The target was a bacterial tyrosine-type recombinase/integrase, from a family of enzymes that cut and rejoin DNA. Its binding site spanned several helices and adjoining loops, and was approached by a 94-residue minibinder.

Target sequence: MKEDKRPVKSLTNTQIKKLLPASKPYQTLQIRILLVLGTGLRHGDIEASRISDIDFENSFVTTRSKKTRKSMGSRPVPIRIMEEVKKHVSVLDPKQERIFIDRFNRYRWDQIREILGLSDLKFHDLH

Starting binder: MKNFFAKVFNGDKLIGFYGVDDIDSDGKEVTEEEAKEKIAKAMSRYAEFNGLENISLEFVFFDDLRDALELIKEEPPSVFGDELDDEFADIILN

Co-folded model of the target and the binder:
């Protein structure tokens, strides 16, 4: 059964309201943030995800373990998050298989965090 | 760290902002010319996908993220985030 109560998150509503506008120009970072928030997947699982794992019609993402590379099931994603993911995919090279081929830019994440006063928030803590 | 993005117009209408990272997939620093090329290619694909016939770009590059954030605050929402305002954050948390 899916947990109805949220697990302990490092994010508050105020933190999300600061984080989302600040990441707007950095599409791949913002899509990473949205996918973690929408799916609850760990950072490593997000990095392993493929475009073929996305069901845009039904608004689900099939999860994959970075360690085992096997599917761990499907997770519903809010329609509004899926709309942003679709925009991201629409600008990618047609040959690209993974959602992300760039490195997670930890330094940009750290800079954004510092400017927003979110110094104790690590990206791995978003899930 | 560099902040590479463009205002994206369809005709005379600003439809948002699009940016690329300052480091490529090989970890090499992205030059301004490479950033312009990456943005142009991405927006060309976006235009084809959405049937937009008159995409144009105004490149806006900053050395300081705070200057980029101030610009975004003064302008209409970005192409990839006009629904990511305070109401959207509330929806995600619910």
């Amino acid at each position: 059964m899916k947990e109805d109560k949220r697990p302990v998150k490092s994010l508050t509503n105020t933190q999300i309201k600061k984080l989302l506008p600040a990441s707007k120009p950095y599409q791949t970072l913002q899509i990473r943030i949205l996918l973690v928030l929408g799916t609850g997947l760990r950072h490593g699982d997000i990095e392993a995800s493929r475009i073929s794992d996305i069901d845009f019609e039904n608004s689900f993402v099939t999860t994959r373990s970075k360690k085992t590379r096997k599917s761990m099931g499907s997770r519903p994603v809010p329609i509004r998050i899926m709309e942003e993911v679709k925009k991201h995919v629409s600008v990618l090279d047609p040959k690209q298989e993974r959602i992300f081929i760039d490195r997670f830019n930890r330094y940009r994440w750290d800079q954004i965090r510092e400017i927003l006063g979110l110094s104790d928030l690590k990206f791995h803590d978003l899930h | 760290m560099k902040n590479f993005f463009a205002k994206v117009f369809n005709g005379d209408k600003l439809i948002g902002f699009y940016g690329v990272d300052d480091i490529d997939s090989d970890g090499k620093e992205v030059t301004e010319e490479e950033a312009k090329e990456k943005i142009a290619k991405a927006m060309s694909r976006y235009a084809e996908f959405n049937g937009l016939e008159n995409i144009s770009l105004e490149f806006v590059f900053f050395d300081d993220l705070r200057d980029a954030l101030e610009l975004i605050k003064e302008e209409p929402p970005s192409v990839f985030g006009d629904e990511l305002d305070d109401e959207f954050a509330d929806i995600i948390l619910n």

All structures and effects described here came from computation, and none was measured experimentally. Each candidate was made from, and compared with, the best design so far, called the reference.

The first candidate changed Y to Q at position 18, on the binder's second strand, where the tyrosine lay against target Q27 and V91. This was expected to reduce affinity. No reliable binding arrangement emerged, perhaps because glutamine could not replace the ring's flat surface.

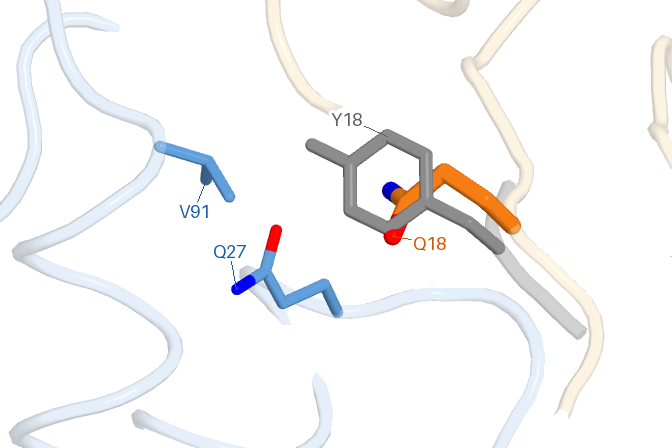
Y to Q at position 18, overlaid on the earlier pose near target Q27 and V91, with the old side chain gray, the new one orange and target residues blue. Each close-up shows one of several predicted models, with close polar atoms joined by dashes; the description keeps to bonds found in a majority of the models.

Candidate 2 combined R to A at position 45, in the first helix, with A to M at position 89, in the third. The arginine had lain along target V91, L92 and D93, hydrogen-bonding to the V91 backbone and forming a salt bridge with D93; the alanine had touched target I16 and K17. The pair was predicted to diminish binding. The complex could not be modelled with confidence, and neither change could be blamed individually.

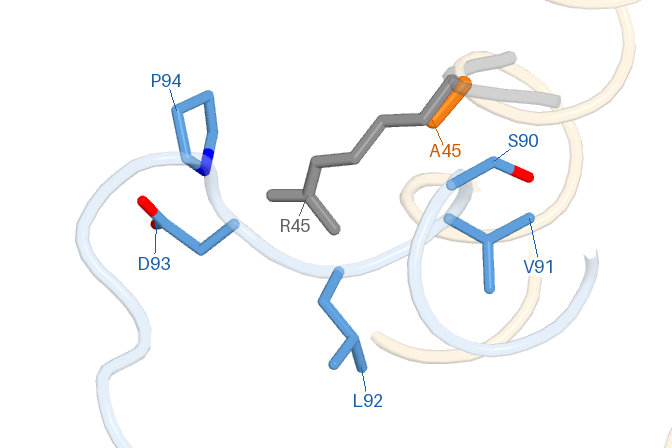
R to A at position 45, beside target residues S90 to P94.

Candidate 3 changed A to F at position 89, again facing target I16 and K17. Predicted affinity stayed about the same. The ring also reached target L20, but binder L84 lost contact with target Q30 and L34, which may have offset the gain.

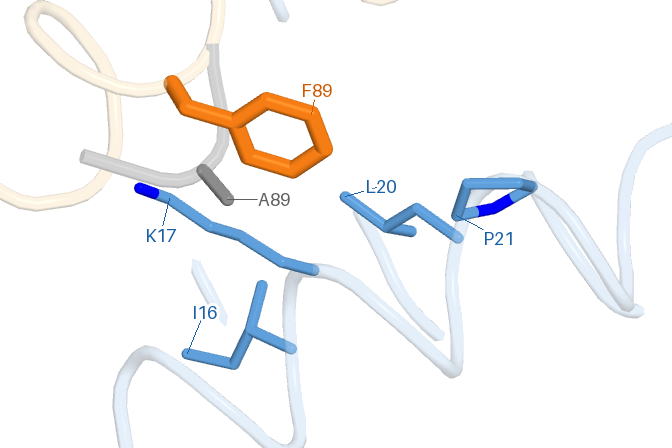
A to F at position 89, with target I16, K17, L20 and P21.

Next came D to W at position 90, where the aspartate had a hydrogen bond to target N13 and a salt bridge with K17. A reduction in affinity was expected. The binder's placement became uncertain, plausibly because a bulky, uncharged ring suited these polar partners poorly.

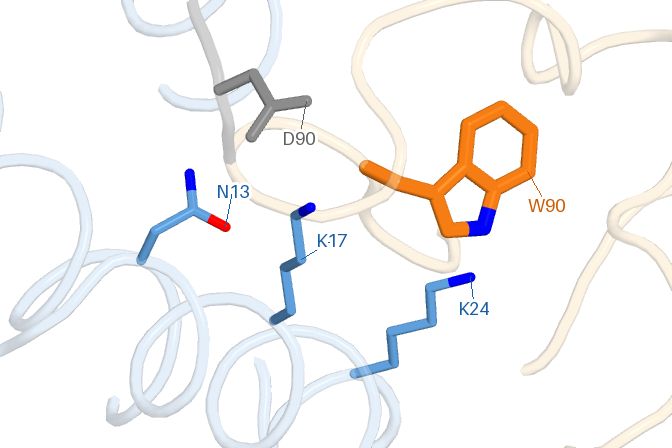
D to W at position 90, overlaid on the earlier pose near target N13, K17 and K24.

Candidate 5 paired F to W at position 49, which rested on target S90, with L to M at position 69, which touched target A22 from the second helix. Binding was predicted to be essentially unchanged. The tryptophan added target K86 and K87 and the methionine added I115, while binder Y18 lost target V91. Wider contact brought no evident benefit.

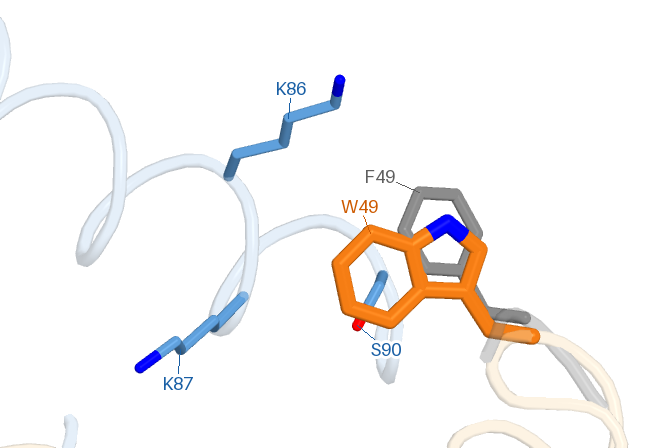
F to W at position 49, with target K86, K87 and S90.

Candidate 6 changed R to F at position 45, replacing the arginine that lay along target V91 to D93 and paired with the aspartate. This was predicted to boost binding, and the candidate became the reference. The phenylalanine formed neither of the polar bonds, but it covered the same stretch and extended to target P94. A broad nonpolar face probably suited this valine, leucine and proline surface better than a flexible, charged chain.

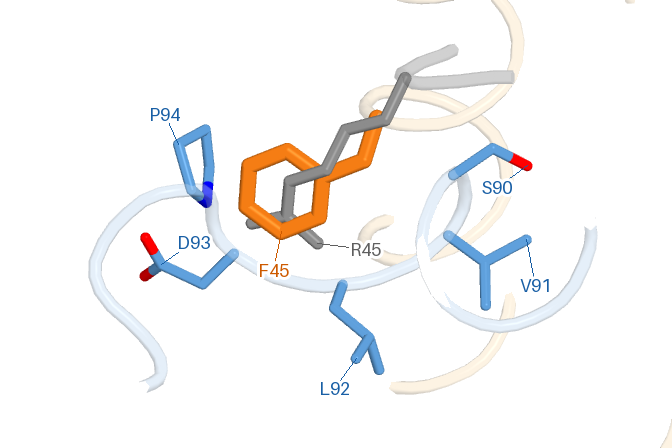
R to F at position 45, against target residues S90 to P94.

Candidate 7 changed F to K at position 45, removing the ring from target V91 to P94. Affinity was expected to fall sharply, and no dependable complex was obtained. Although lysine could in principle pair with target D93, it lacks the flat group shared by phenylalanine and arginine, suggesting that shape mattered more than charge.

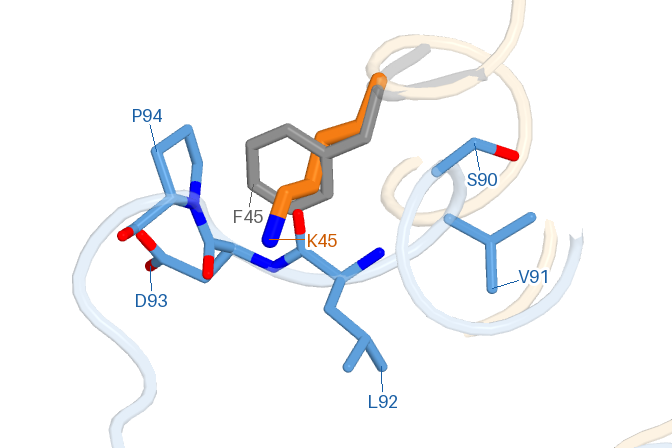
F to K at position 45, overlaid on the earlier pose near target S90 to P94.

In the binder's second helix, candidate 8 changed L to I at position 65, which touched target Y26, Q111 and I115. The change was expected to enhance affinity, so the new reference carried both F45 and I65. Isoleucine kept the same partners, while binder M1 gained target Q111 and binder D21 lost its salt bridge with target R108. The contacts did not explain the gain, though a subtly better fit was possible.

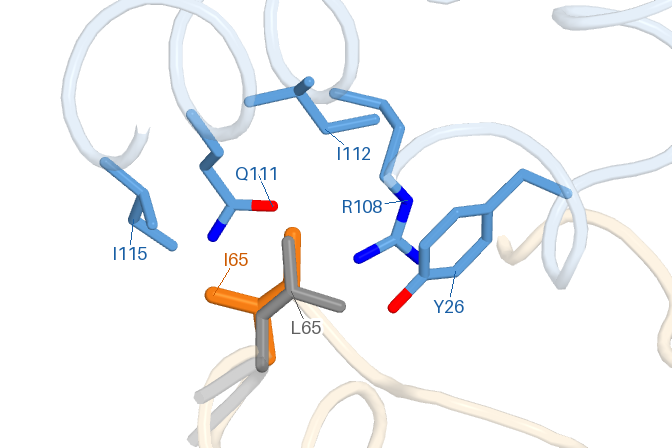
L to I at position 65, among target Y26, R108, Q111, I112 and I115.

Candidate 9 changed D to L at position 21, a loop residue that hydrogen-bonded to target N105 but sat near the like charge of target D102. The prediction was for greatly diminished binding, with no well-defined placement. Any relief of repulsion was probably outweighed by losing the hydrogen bond and putting a nonpolar group in polar surroundings.

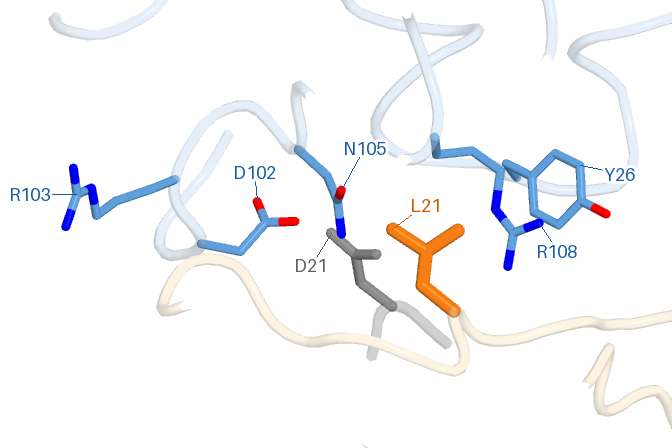
D to L at position 21, with target Y26, D102, R103, N105 and R108.

Candidate 10 joined D to F at position 22 with A to F at position 42. The aspartate had bonded to target N105 and R108, and the alanine had only grazed target V91. Together they were expected to reduce affinity severely, and the modelled complex was unreliable. Lost polar bonds, crowding near the valine, or both could have been responsible.

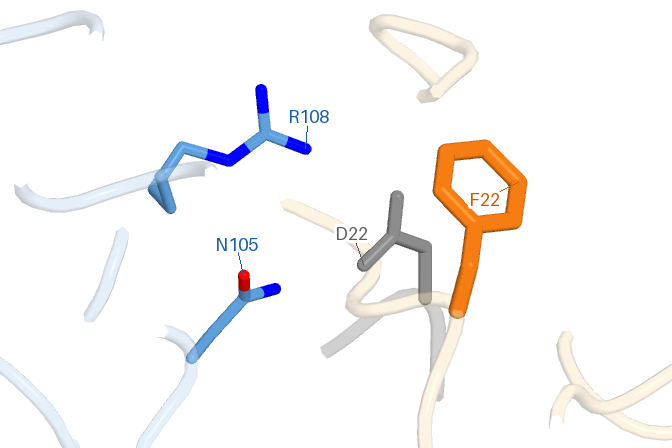
D to F at position 22, beside target N105 and R108.

Candidate 11 changed D to G at position 26, a loop residue in marginal contact with target R103. No appreciable effect on binding was predicted. The glycine made no consistent contact with the target, and the aspartate had apparently contributed little.

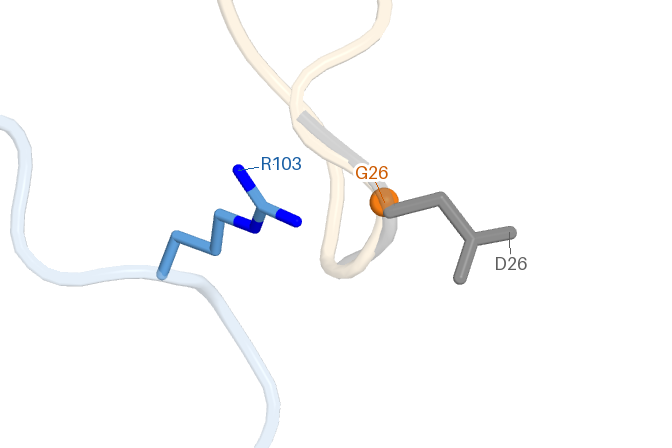
D to G at position 26, near target R103.

In the same loop, candidate 12 changed S to L at position 25, where the serine brushed target I101, D102 and R103. Affinity was expected to drop. Leucine pressed against I101 and D102, and its backbone bonded to R103. Elsewhere, however, binder D85 lost its salt bridge with target R80, and binder D82 approached the like charge of target E84. These distant shifts may have outweighed the local gain.

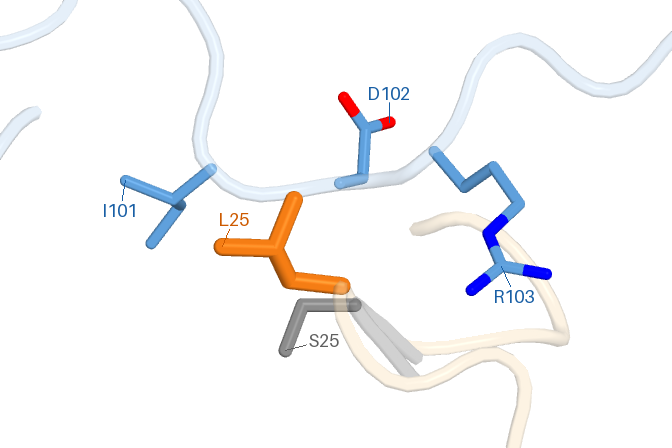
S to L at position 25, with target I101, D102 and R103.

Candidate 13 changed A to P at position 89, whose methyl group met target I16 and K17. This was predicted to diminish binding. Proline held no lasting contact, and binder D86 and F88 lost target K17 and R80, respectively. Since phenylalanine had been tolerated here, the likely problem was helix distortion by proline, which cannot donate a backbone hydrogen bond.

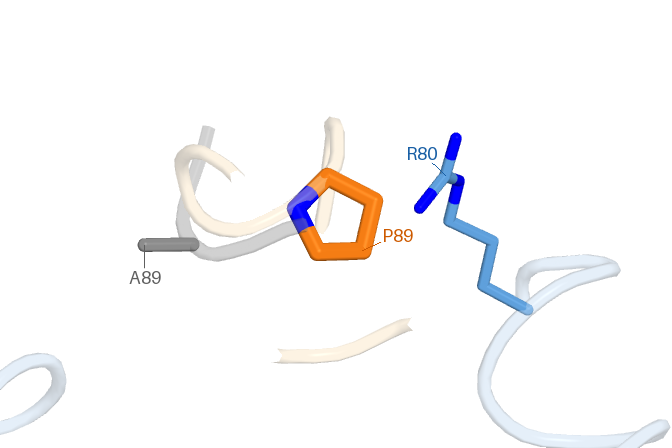
A to P at position 89, with the old binder overlaid on the new pose near target R80.

Candidate 14 changed Y to W at position 18, where the tyrosine now rested on target V91. A large loss of affinity was expected, and the binder found no convincing position. Together with the glutamine result, this suggested a need for tyrosine's particular size and shape, beyond aromatic character alone.

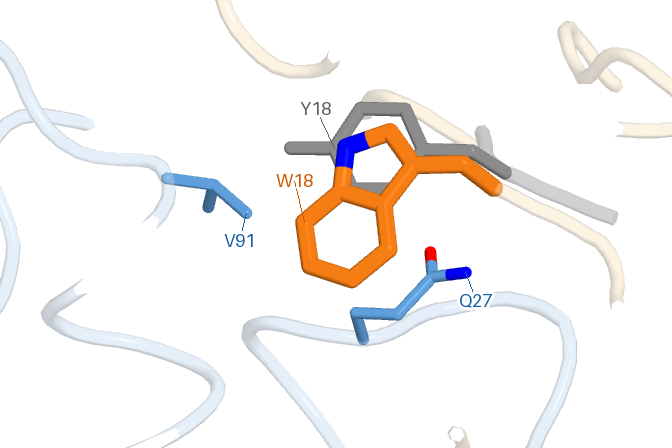
Y to W at position 18, beside target Q27 and V91.

Candidate 15 combined Y to T at position 18 with D to M at position 90, replacing the contact with target V91 and the hydrogen bond to target N13. Binding was predicted to diminish greatly, again without a trustworthy complex. The effects could not be separated, although each position had already responded poorly to a single change.

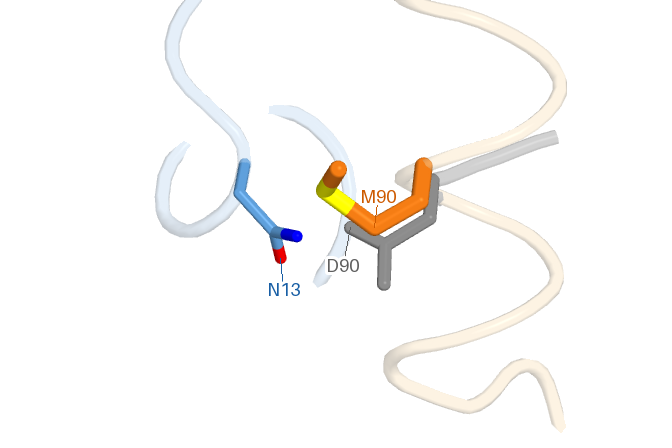
D to M at position 90, near target N13.

Candidate 16 paired F to L at position 49, beside target S90, with F to V at position 88, whose ring sat among target L20, L34, R80 and I81. The combination was expected to reduce affinity. Leucine still touched S90, but valine reached only L20. An underfilled hydrophobic patch was the likelier cause, though neither change was tested alone.

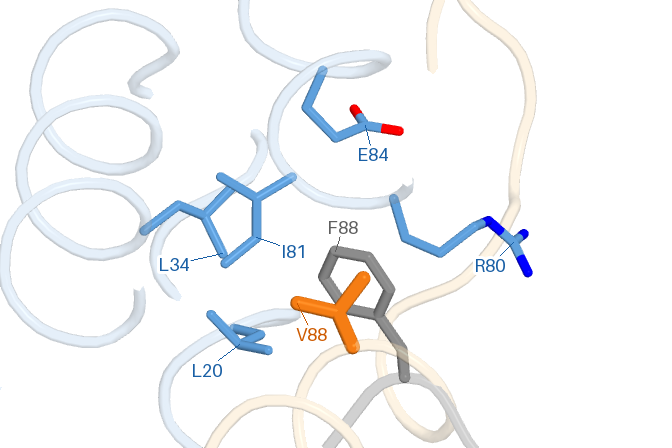
F to V at position 88, with target L20, L34, R80, I81 and E84.

Candidate 17 changed F to L at position 5, on the first strand against target P25 and Y26, and I to E at position 91, in the third helix against target P78. The pair was predicted to boost binding greatly and joined F45 and I65 in the reference. Leucine kept only P25, while glutamate formed a salt bridge with target R80. The backbone of binder F17 also bonded to target Q27, and binder D21 regained its salt bridge with target R108. Either better charge pairing or closer seating of the strands could have helped, so the credit remained shared.

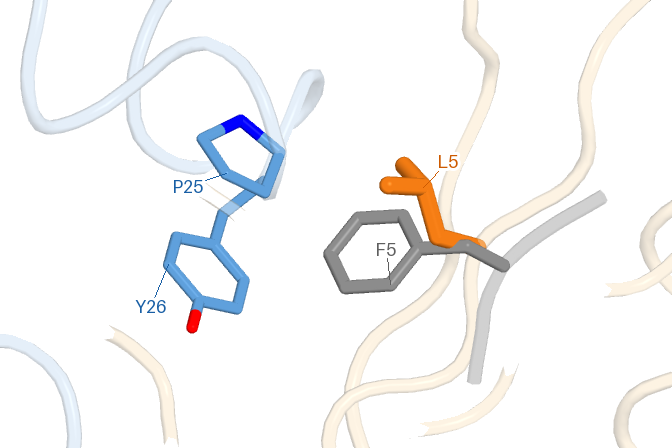
F to L at position 5, beside target P25 and Y26.

Candidate 18 combined two loop changes, G to I at position 27 and G to A at position 81. The former glycine had skimmed target R103, and the latter had a backbone hydrogen bond to target E84. Affinity was expected to decline steeply. Neither new residue stayed in contact, and binder F17 and G19 lost their backbone bonds to target Q27. One or both loops may have needed conformations that glycine adopts most easily.

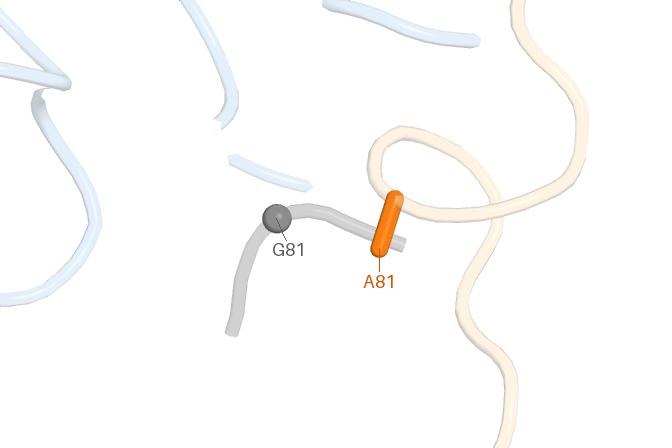
G to A at position 81, with the old binder overlaid on the new pose and no target residue close enough to draw.

Candidate 19 changed E to W at position 83 of the binder. This loop glutamate had lain against target R80, E83 and E84, with backbone bonds to R80 and E84 and a salt bridge to R80. Strongly diminished binding was predicted. Tryptophan kept the backbone bond to R80 but lay against target L20, P21 and K24, and the binder's strand lost its bonds to target Q27. Exchanging a charge pair for a bulky ring appeared to have shifted the wider interface.

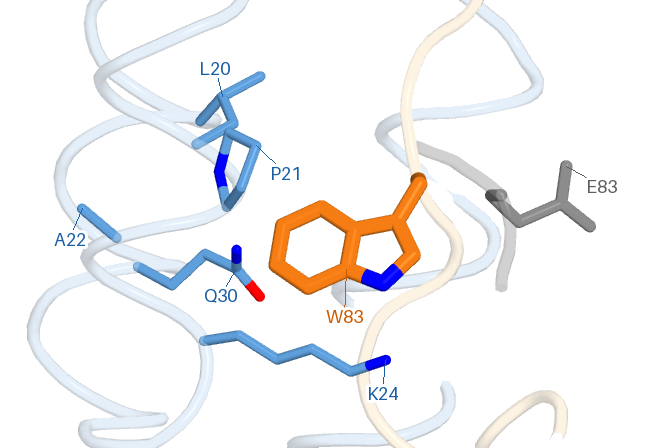
E to W at position 83, with the old binder overlaid on the new pose near target L20, P21, A22, K24 and Q30.

The best design overall was candidate 17, carrying F to L at position 5, R to F at position 45, L to I at position 65 and I to E at position 91. Its interface was modelled with confidence, and its expected affinity was far above that of the starting binder.

Final binder: MKNFLAKVFNGDKLIGFYGVDDIDSDGKEVTEEEAKEKIAKAMSFYAEFNGLENISLEFVFFDDIRDALELIKEEPPSVFGDELDDEFADEILN

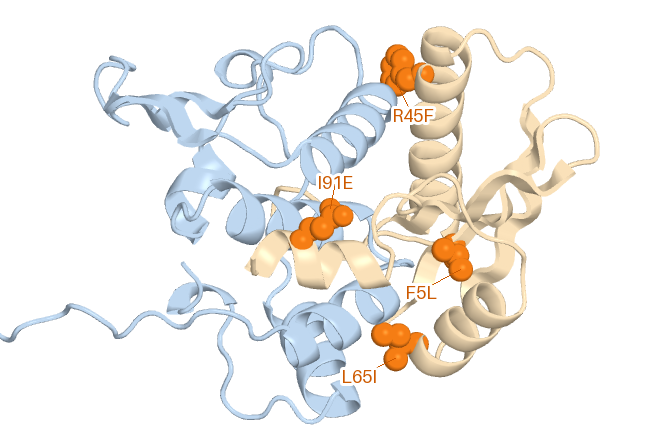
The whole final complex, with the target pale blue, the binder pale orange and the side chains that differ from the start as orange spheres.

The predictions favored well-fitted hydrophobic side chains on the binder: phenylalanine at 45 over target V91 to P94, tyrosine at 18 against target Q27 and V91, and isoleucine at 65 among target Y26, Q111 and I115. Paired changes also pointed to a large ring at 88, over target L20, L34 and I81, and to leucine at 5, beside target P25.

Around these contacts, the predictions favored acidic binder residues facing the target's basic and amide groups: D21 and probably D22 at target N105 and R108, D90 at target N13 and K17, and E83 and probably E91 at target R80. They argued against replacing these acids with nonpolar groups, placing lysine at 45 or proline at 89, enlarging S25 to leucine, or replacing glycines 27 and 81 together. Extra bulk at 49, 69 and 89 was tolerated, but more contact alone did not improve predicted binding.